Scientist: The target is a C_GCAxxG_C_C family protein from Lentisphaerota, or possibly one domain of it.

Target sequence: MNKAVELFTAVPKMHNCAQAVAAGCGADENLVKELSCCGGGKAPGGRCGALHGALLFVPPEKHEVVIREFVNAAGSESCREIKTGTPPFPCSECVRCAAELVEKYR

Starting minibinder: NNLEEKYIRKGGKPLTKKDYRDFVEDYAEIIASGDRELYQELMDVMEYAMFSDEGEKDLKTYFSDEEVDRLIKYKNNNQFNKLFAFLAELLQ

The predicted pose of the binder on its target:
Amino acid sequence: MNKAVELFTAVPKMHNCAQAVAAGCGADENLVKELSCCGGGKAPGGRCGALHGALLFVPPEKHEVVIREFVNAAGSESCREIKTGTPPFPCSECVRCAAELVEKYR
Amino acid sequence: NNLEEKYIRKGGKPLTKKDYRDFVEDYAEIIASGDRELYQELMDVMEYAMFSDEGEKDLKTYFSDEEVDRLIKYKNNNQFNKLFAFLAELLQ
């Protein structure tokens, strides 16, 4: 089981998509807390929170390839475009994809 | 039950008071059912539909800045029972 997905899908809900990716990738408690405001398209630039969280763990020189591969899977880097797209891409799949990209490129 | 269609893919229309009442009812029903997949879907939909920039703008159509800030505080602290209880109170 992908750790980030496990955290994201826990009941009761304790992590938004950004928090789940970051915590699954080893973020400390303070960083996870700071990401509470980054779900629902509130990450800088309206970016998907899962992608935002992932980029915190990816070297800057790998950000472009991570974003490109995320866009190939989810259709966009924008939360609004992902949520309103056709077909819609579930938030749990954004979390899975983002966490896998961290593993691949960190 | 397609919660994304109900609350997000409304052809770009803003949420209404009826939509917020429906959210409260769906939360209560899903919690009572114990359906983990519906719970996850509702929480994902709630975060975007109510707490994206567009969602907050919709909330401010009906609720004061203080009331919206309190809803946001509950969301950021994962206090969803308090969030939906307060929302239900506001809609009375």
């Amino acid at each position: 089981m992908n750790k980030a997905v496990e955290l994201f899908t826990a009941v009761p809900k304790m992590h938004n998509c950004a928090q789940a990716v970051a915590a699954g990738c080893g973020a400390d408690e303070n960083l996870v807390k700071e990401l509470s405001c980054c779900g629902g398209g509130k990450a800088p630039g309206g970016r998907c929170g899962a992608l935002h969280g992932a980029l915190l763990f990816v070297p800057p020189e790998k950000h472009e390839v991570v974003i490109r591969e995320f866009v190939n899977a989810a259709g966009s880097e924008s939360c609004r475009e992902i949520k309103t797209g056709t077909p819609p891409f579930p938030c749990s799949e954004c979390v899975r994809c983002a966490a896998e990209l961290v593993e691949k490129y960190r | 039950n397609n919660l994304e269609e109900k609350y997000i893919r409304k052809g770009g229309k803003p949420l209404t008071k009826k939509d917020y009442r429906d959210f409260v009812e769906d939360y209560a029903e899903i919690i009572a059912s114990g359906d983990r997949e519906l719970y996850q879907e509702l929480m994902d939909v709630m975060e975007y539909a109510m707490f994206s920039d567009e969602g907050e703008k919709d909330l401010k159509t009906y609720f004061s800045d203080e009331e919206v800030d309190r809803l946001i505080k509950y969301k950021n602290n994962n206090q969803f029972n308090k969030l939906f209880a307060f929302l239900a109170e506001l809609l009375q």

Colleague: Every structure and outcome here is a computed prediction, with no binding measurements behind it.

Scientist: What does F51R+D53E+F80I do to the starting binder?

Colleague: Predicted affinity decreases sharply, and the design cannot be placed reliably on the target. In the parent, F51 grazes target K42, D53 forms a salt bridge with it, and F80 rests against target K13. Arginine near K42 may be repelled, but any of the edits could be responsible.

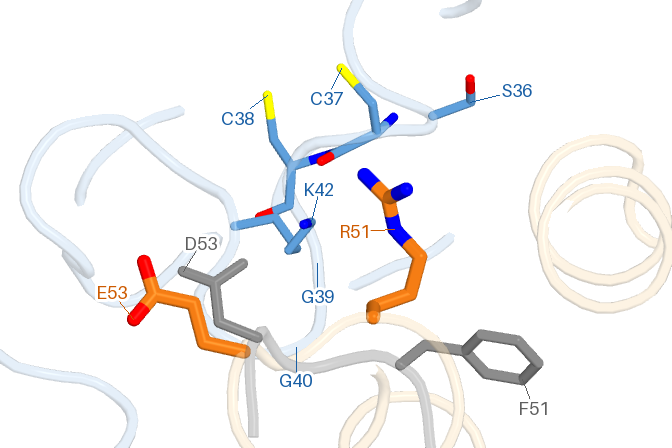
Binder edits D53E and F51R on the parent's pose near target G39, G40 and K42, with old side chains gray, new ones orange and target residues blue. Each close-up shows one of several predicted models, with close polar atoms joined by dashes; the discussion ignores those that don't recur across predictions.

Scientist: And R36K, in helix 3?

Colleague: Predicted binding is about the same. Lysine keeps arginine's contact with target V11 but drops its hydrogen bond to the target's T9 backbone, so that bond seems dispensable. The parent stays.

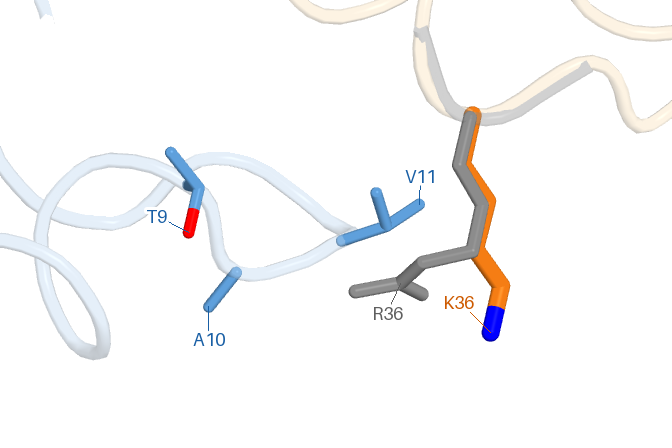
Binder edit R36K beside target T9, A10 and V11.

Scientist: How does E47L+F51W+F80Q fare?

Colleague: It is a far poorer predicted binder, with no dependable pose. The parent's E47 lies against target G39, in a glycine-rich loop whose exposed backbone may suit leucine poorly. Tryptophan also adds bulk, and glutamine removes the ring beside target K13. These effects cannot be separated.

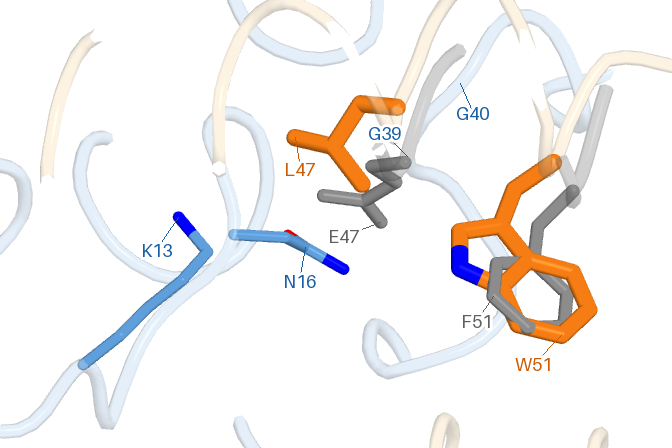
Binder edits E47L and F51W on the parent's pose, with target K13, N16, G39 and G40.

Scientist: What about Y39D+D44S+K75H?

Colleague: It underperforms badly in silico, and its placement is uncertain. In the parent, Y39 covers target V11, P12 and K13 and hydrogen-bonds to the K13 backbone. D44 meets target F8 and C91, while K75 only brushes target S36. Aspartate could hardly replace tyrosine's broad surface, which may explain part of the loss.

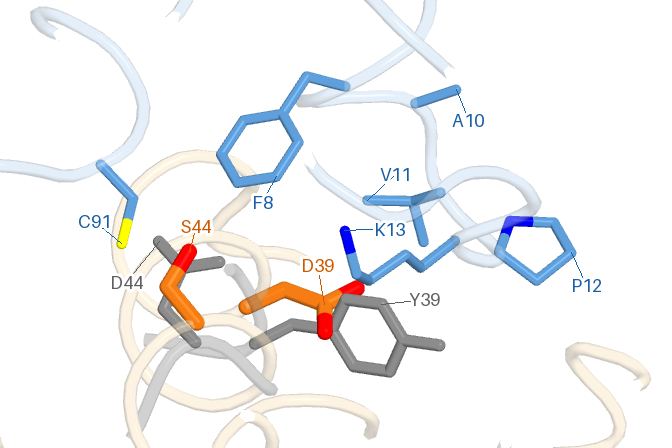
Binder edits Y39D and D44S among target F8, V11, P12, K13 and C91.

Scientist: And I8Y+Y39L+M43Q?

Colleague: Predicted binding is weaker, again without a trustworthy pose. Leucine is hydrophobic but lacks Y39's ring and hydroxyl, and glutamine is more polar than M43, which lies along target K13. I8, in a binder loop, only skims target K83 and T84. Disturbing the contacts around K13 is a plausible cause.

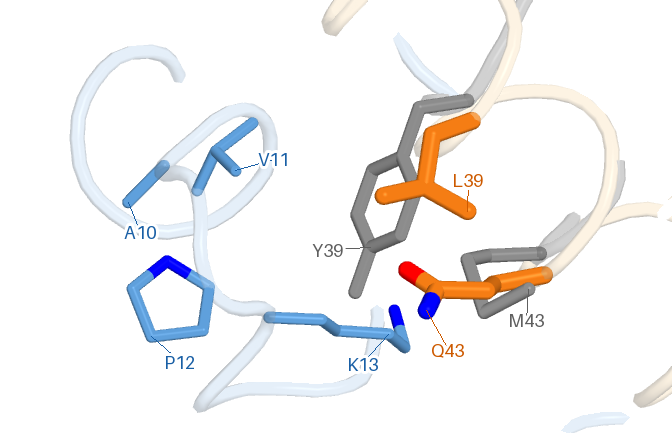
Binder edits Y39L and M43Q near target V11, P12 and K13.

Scientist: What happens with N78F?

Colleague: Predicted affinity increases. Asparagine, in the loop before helix 6, touches target M14 and hydrogen-bonds to its backbone. Phenylalanine gives up that bond but spreads across target K13, M14, H15 and Q19, probably burying more surface. Elsewhere, binder E47 gains contact with target G40, and R36 loses its bond to target T9. This becomes the parent.

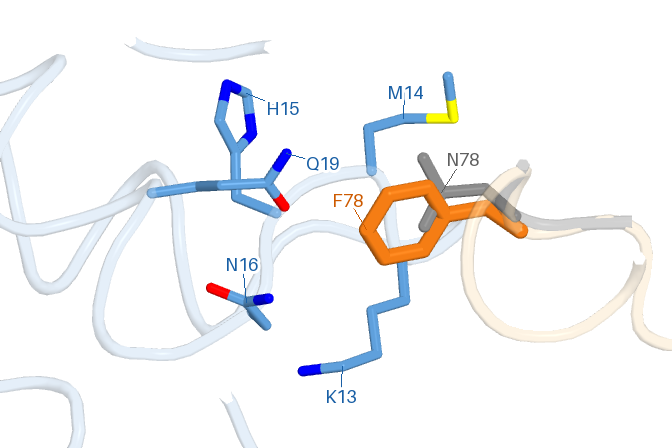
Binder edit N78F with target K13, M14, H15 and Q19.

Scientist: How about E54D+E56D+E89K?

Colleague: It is a better predicted binder and is carried forward. The shortened acids in helix 4 keep their salt bridges, D54 to target R80 and D56 to target K42. Position 89 makes no lasting contact either way. The backbone of binder F51 gains a hydrogen bond to K42, while D53's bridge to K42 and E47's contact with G40 disappear. Shorter acids may hold their partners with less flexibility, though no edit is tested alone.

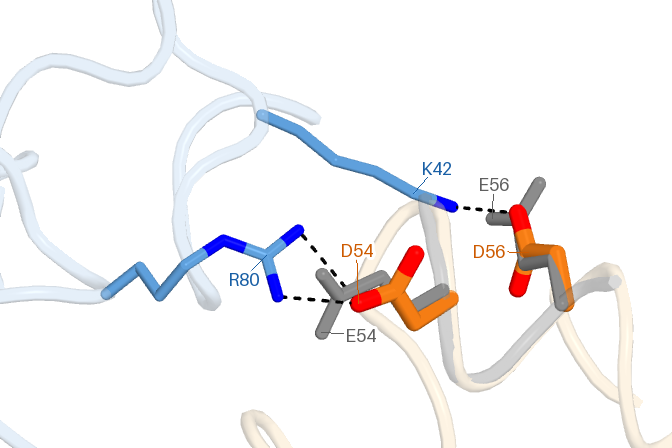
Binder edits E54D and E56D with target R80 and K42.

Scientist: What does E4L+Q40N+Y48G do?

Colleague: It is predicted to impair binding severely. Leucine loses E4's salt bridge to target K83. N40 touches target T9 and bonds to its backbone, but lacks Q40's contact with target F8. Y48 lies across target C79, R80 and K83, whereas glycine hardly reaches K83 and may loosen helix 3. Binder K75 also comes close to target K42, a like charge. The missing ring is a likely contributor.

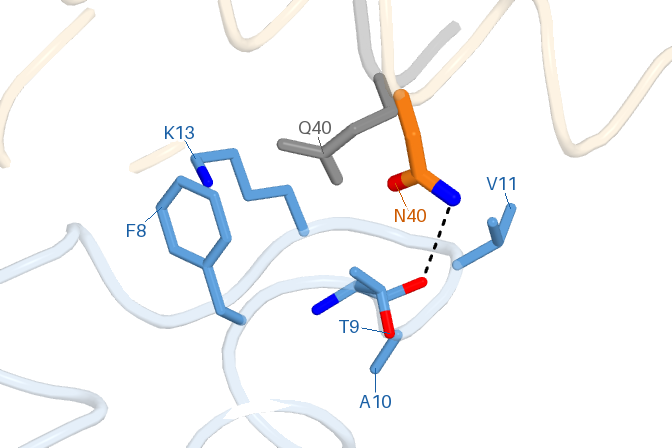
Binder edit Q40N beside target F8, T9 and A10.

Scientist: And E4K+Y48E+F51I?

Colleague: Predicted binding is much weaker, and no convincing pose emerges. Lysine puts a positive charge where E4 pairs with target K83. Glutamate at 48 could in principle pair with target R80 or K83, but cannot supply tyrosine's flat face. F51 bonds through its backbone, so the effect of isoleucine is unclear.

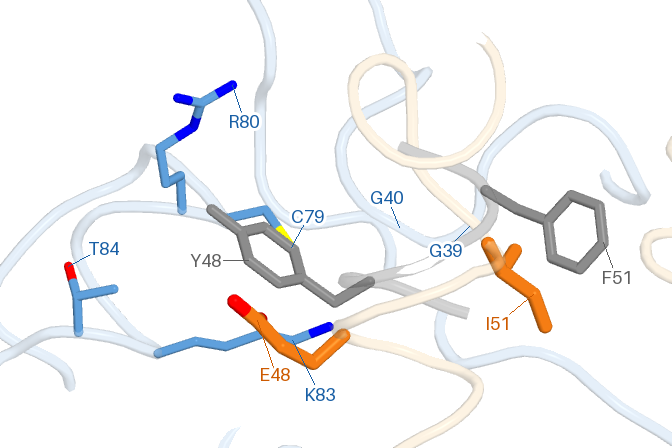
Binder edits Y48E and F51I near target G40, C79, R80 and K83.

Scientist: What of E4G+K10L+Y48L?

Colleague: Predicted affinity falls steeply, leaving the pose unresolved. The edits remove E4's charge, change K10 where it leans on target T84, and replace Y48's ring. A hydrophobic side chain at 48 is not enough, at least in this combination.

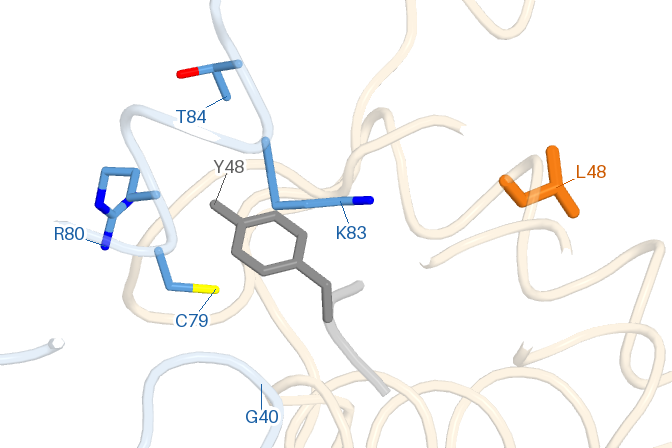
Binder edit Y48L on the parent's pose, with target C79, R80 and K83.

Scientist: And I8T+K10A+Y48K?

Colleague: This design greatly underperforms in silico and has no reliable pose. Binder positions 8 and 10 shrink near target T84, and lysine at 48 would face positively charged target R80 and K83. Every replacement of Y48 so far fares badly, though always alongside other edits.

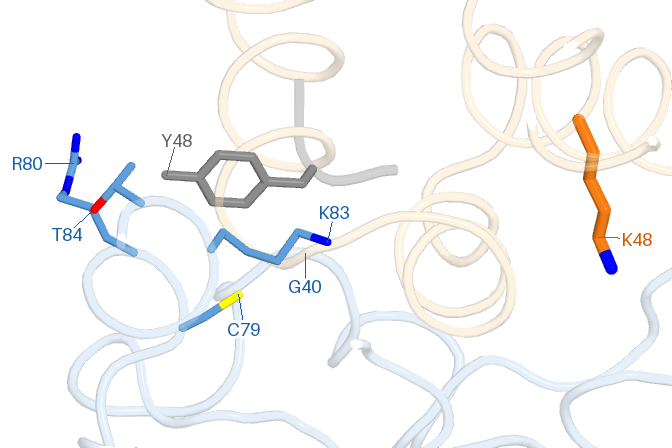
Binder edit Y48K on the parent's pose, with target C79, R80 and K83.

Scientist: What does F86Y do in helix 6?

Colleague: Predicted affinity is essentially unchanged, so the parent stays. Neither ring keeps contact with the target. Elsewhere, binder Q40 trades its contact with target F8 for hydrogen bonds to the T9 and A10 backbone, and binder D53 settles against target K42, with no net benefit.

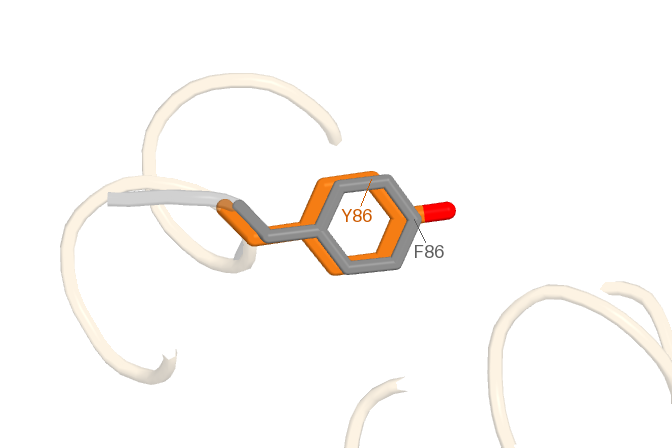
Binder edit F86Y, with no target residue near enough to draw.

Scientist: How does I8Q+D54E+F78N compare?

Colleague: It is a much poorer predicted binder. N78 regains its bond to the target's M14 backbone but gives up target K13, H15 and Q19. E54 still pairs with target R80, while Q8 loses isoleucine's light contact, and binder K10 and Q40 leave target T84 and F8. Since N78F helps on its own, reversing it probably explains some of the drop.

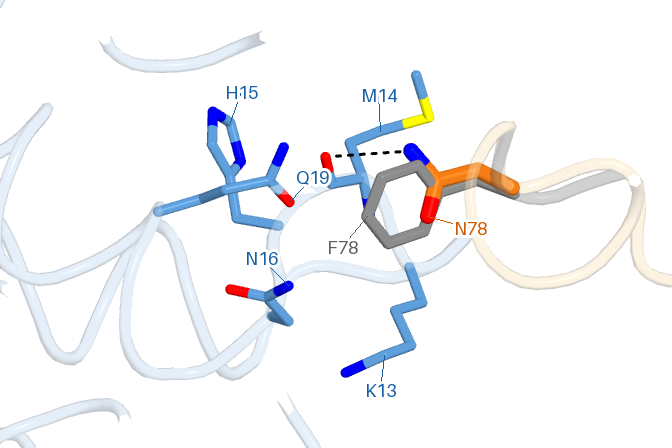
Binder edit F78N with target K13, M14, H15 and Q19.

Scientist: What about E4D+D53Q+F86Y?

Colleague: It is predicted to improve binding and becomes the parent. D4 loses the salt bridge to target K83, while binder I8 now rests against that lysine. Where D53 grazes target K42, Q53 lightly touches G40, G41 and K42. Y86 stays off the target, and binder Q40 shifts as it does with F86Y alone. That edit is neutral by itself, which points toward the other edits or the combination, but the contacts do not clearly explain the gain.

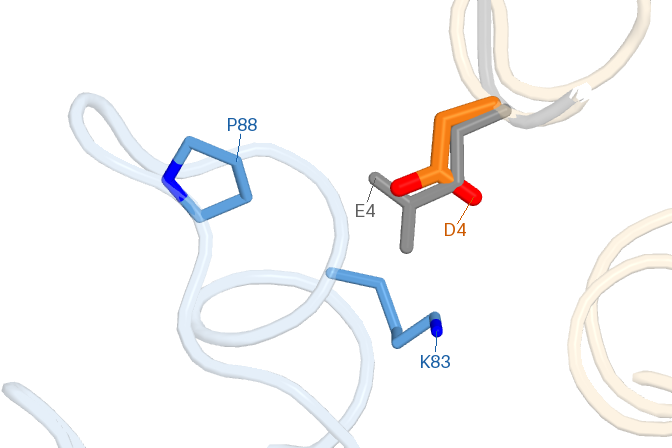
Binder edit E4D near target K83 and P88.

Scientist: And K57A, in helix 4?

Colleague: Predicted binding holds about level. Neither lysine nor alanine has a steady target contact, so there seems little to gain or lose. The parent keeps K57.

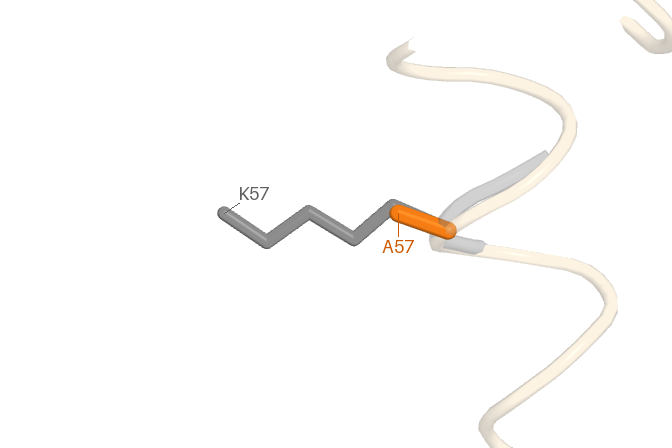
Binder edit K57A, with no target residue within drawing range.

Scientist: What happens with R36D+S52N+Q79D?

Colleague: Predicted affinity decreases greatly. D36 still touches target V11 but lacks the bond to the T9 backbone that R36 makes in this parent. Position 52 still skims target G40 and K42, and 79 stays off the target. Binder D44 gains a salt bridge to target K13, while K10 loses a hydrogen bond to target T86. R36K loses the T9 bond harmlessly, so the added negative charge is a possible cause, though unproven.

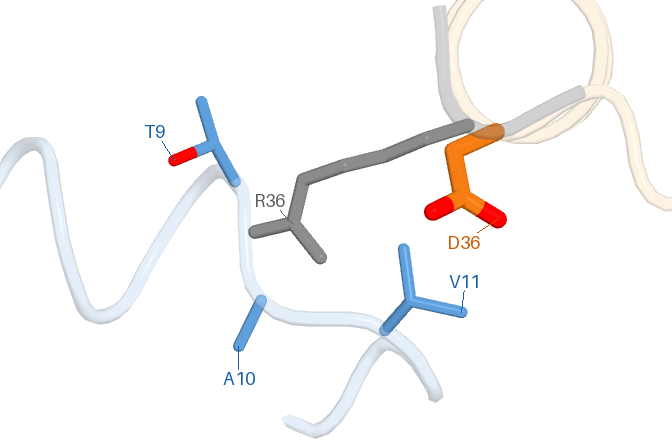
Binder edit R36D beside target T9, A10 and V11.

Scientist: Which design is best overall?

Colleague: The one carrying E4D+D53Q+E54D+E56D+N78F+F86Y+E89K. It is a far better predicted binder than the start, and its interface is modelled with confidence.

Final sequence: NNLDEKYIRKGGKPLTKKDYRDFVEDYAEIIASGDRELYQELMDVMEYAMFSQDGDKDLKTYFSDEEVDRLIKYKNNFQFNKLFAYLAKLLQ

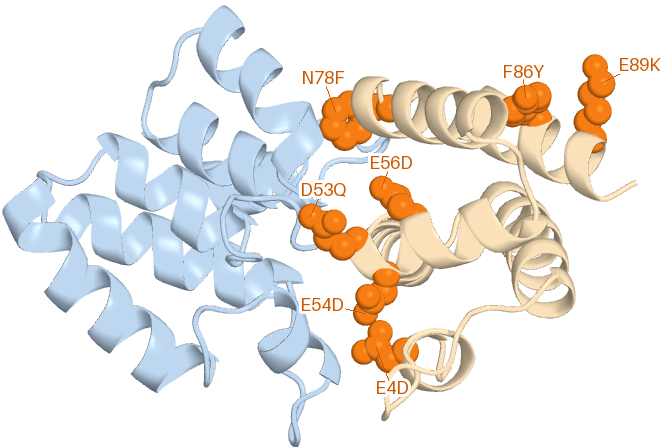
The final complex, with the target pale blue, the binder pale orange and side chains that differ from the start as orange spheres.

Scientist: So what does this target want from a binder?

Colleague: The predictions favor broad aromatic contacts flanked by acids. The clearest case is binder F78, across target K13, M14, H15 and Q19. They also favor keeping Y39 over target V11 to K13, M43 and F80 against K13, and Y48 across target C79, R80 and K83, though that evidence comes from combined edits.

Aspartates at binder 54 and 56 suit target R80 and K42, whereas the salt bridges from 4 and 53 appear expendable. Position 36 accepts arginine or lysine. The best design also keeps binder Q40 bonded to the target's T9 and A10 backbone, D44 against target F8 and C91, and I8 and K10 at target K83 and T86.

The predictions argue against removing the rings at 39, 48, 78 and 80 and, more tentatively, against placing positive charges beside target K42, R80 or K83, or adding acids at binder 36 and 79 together.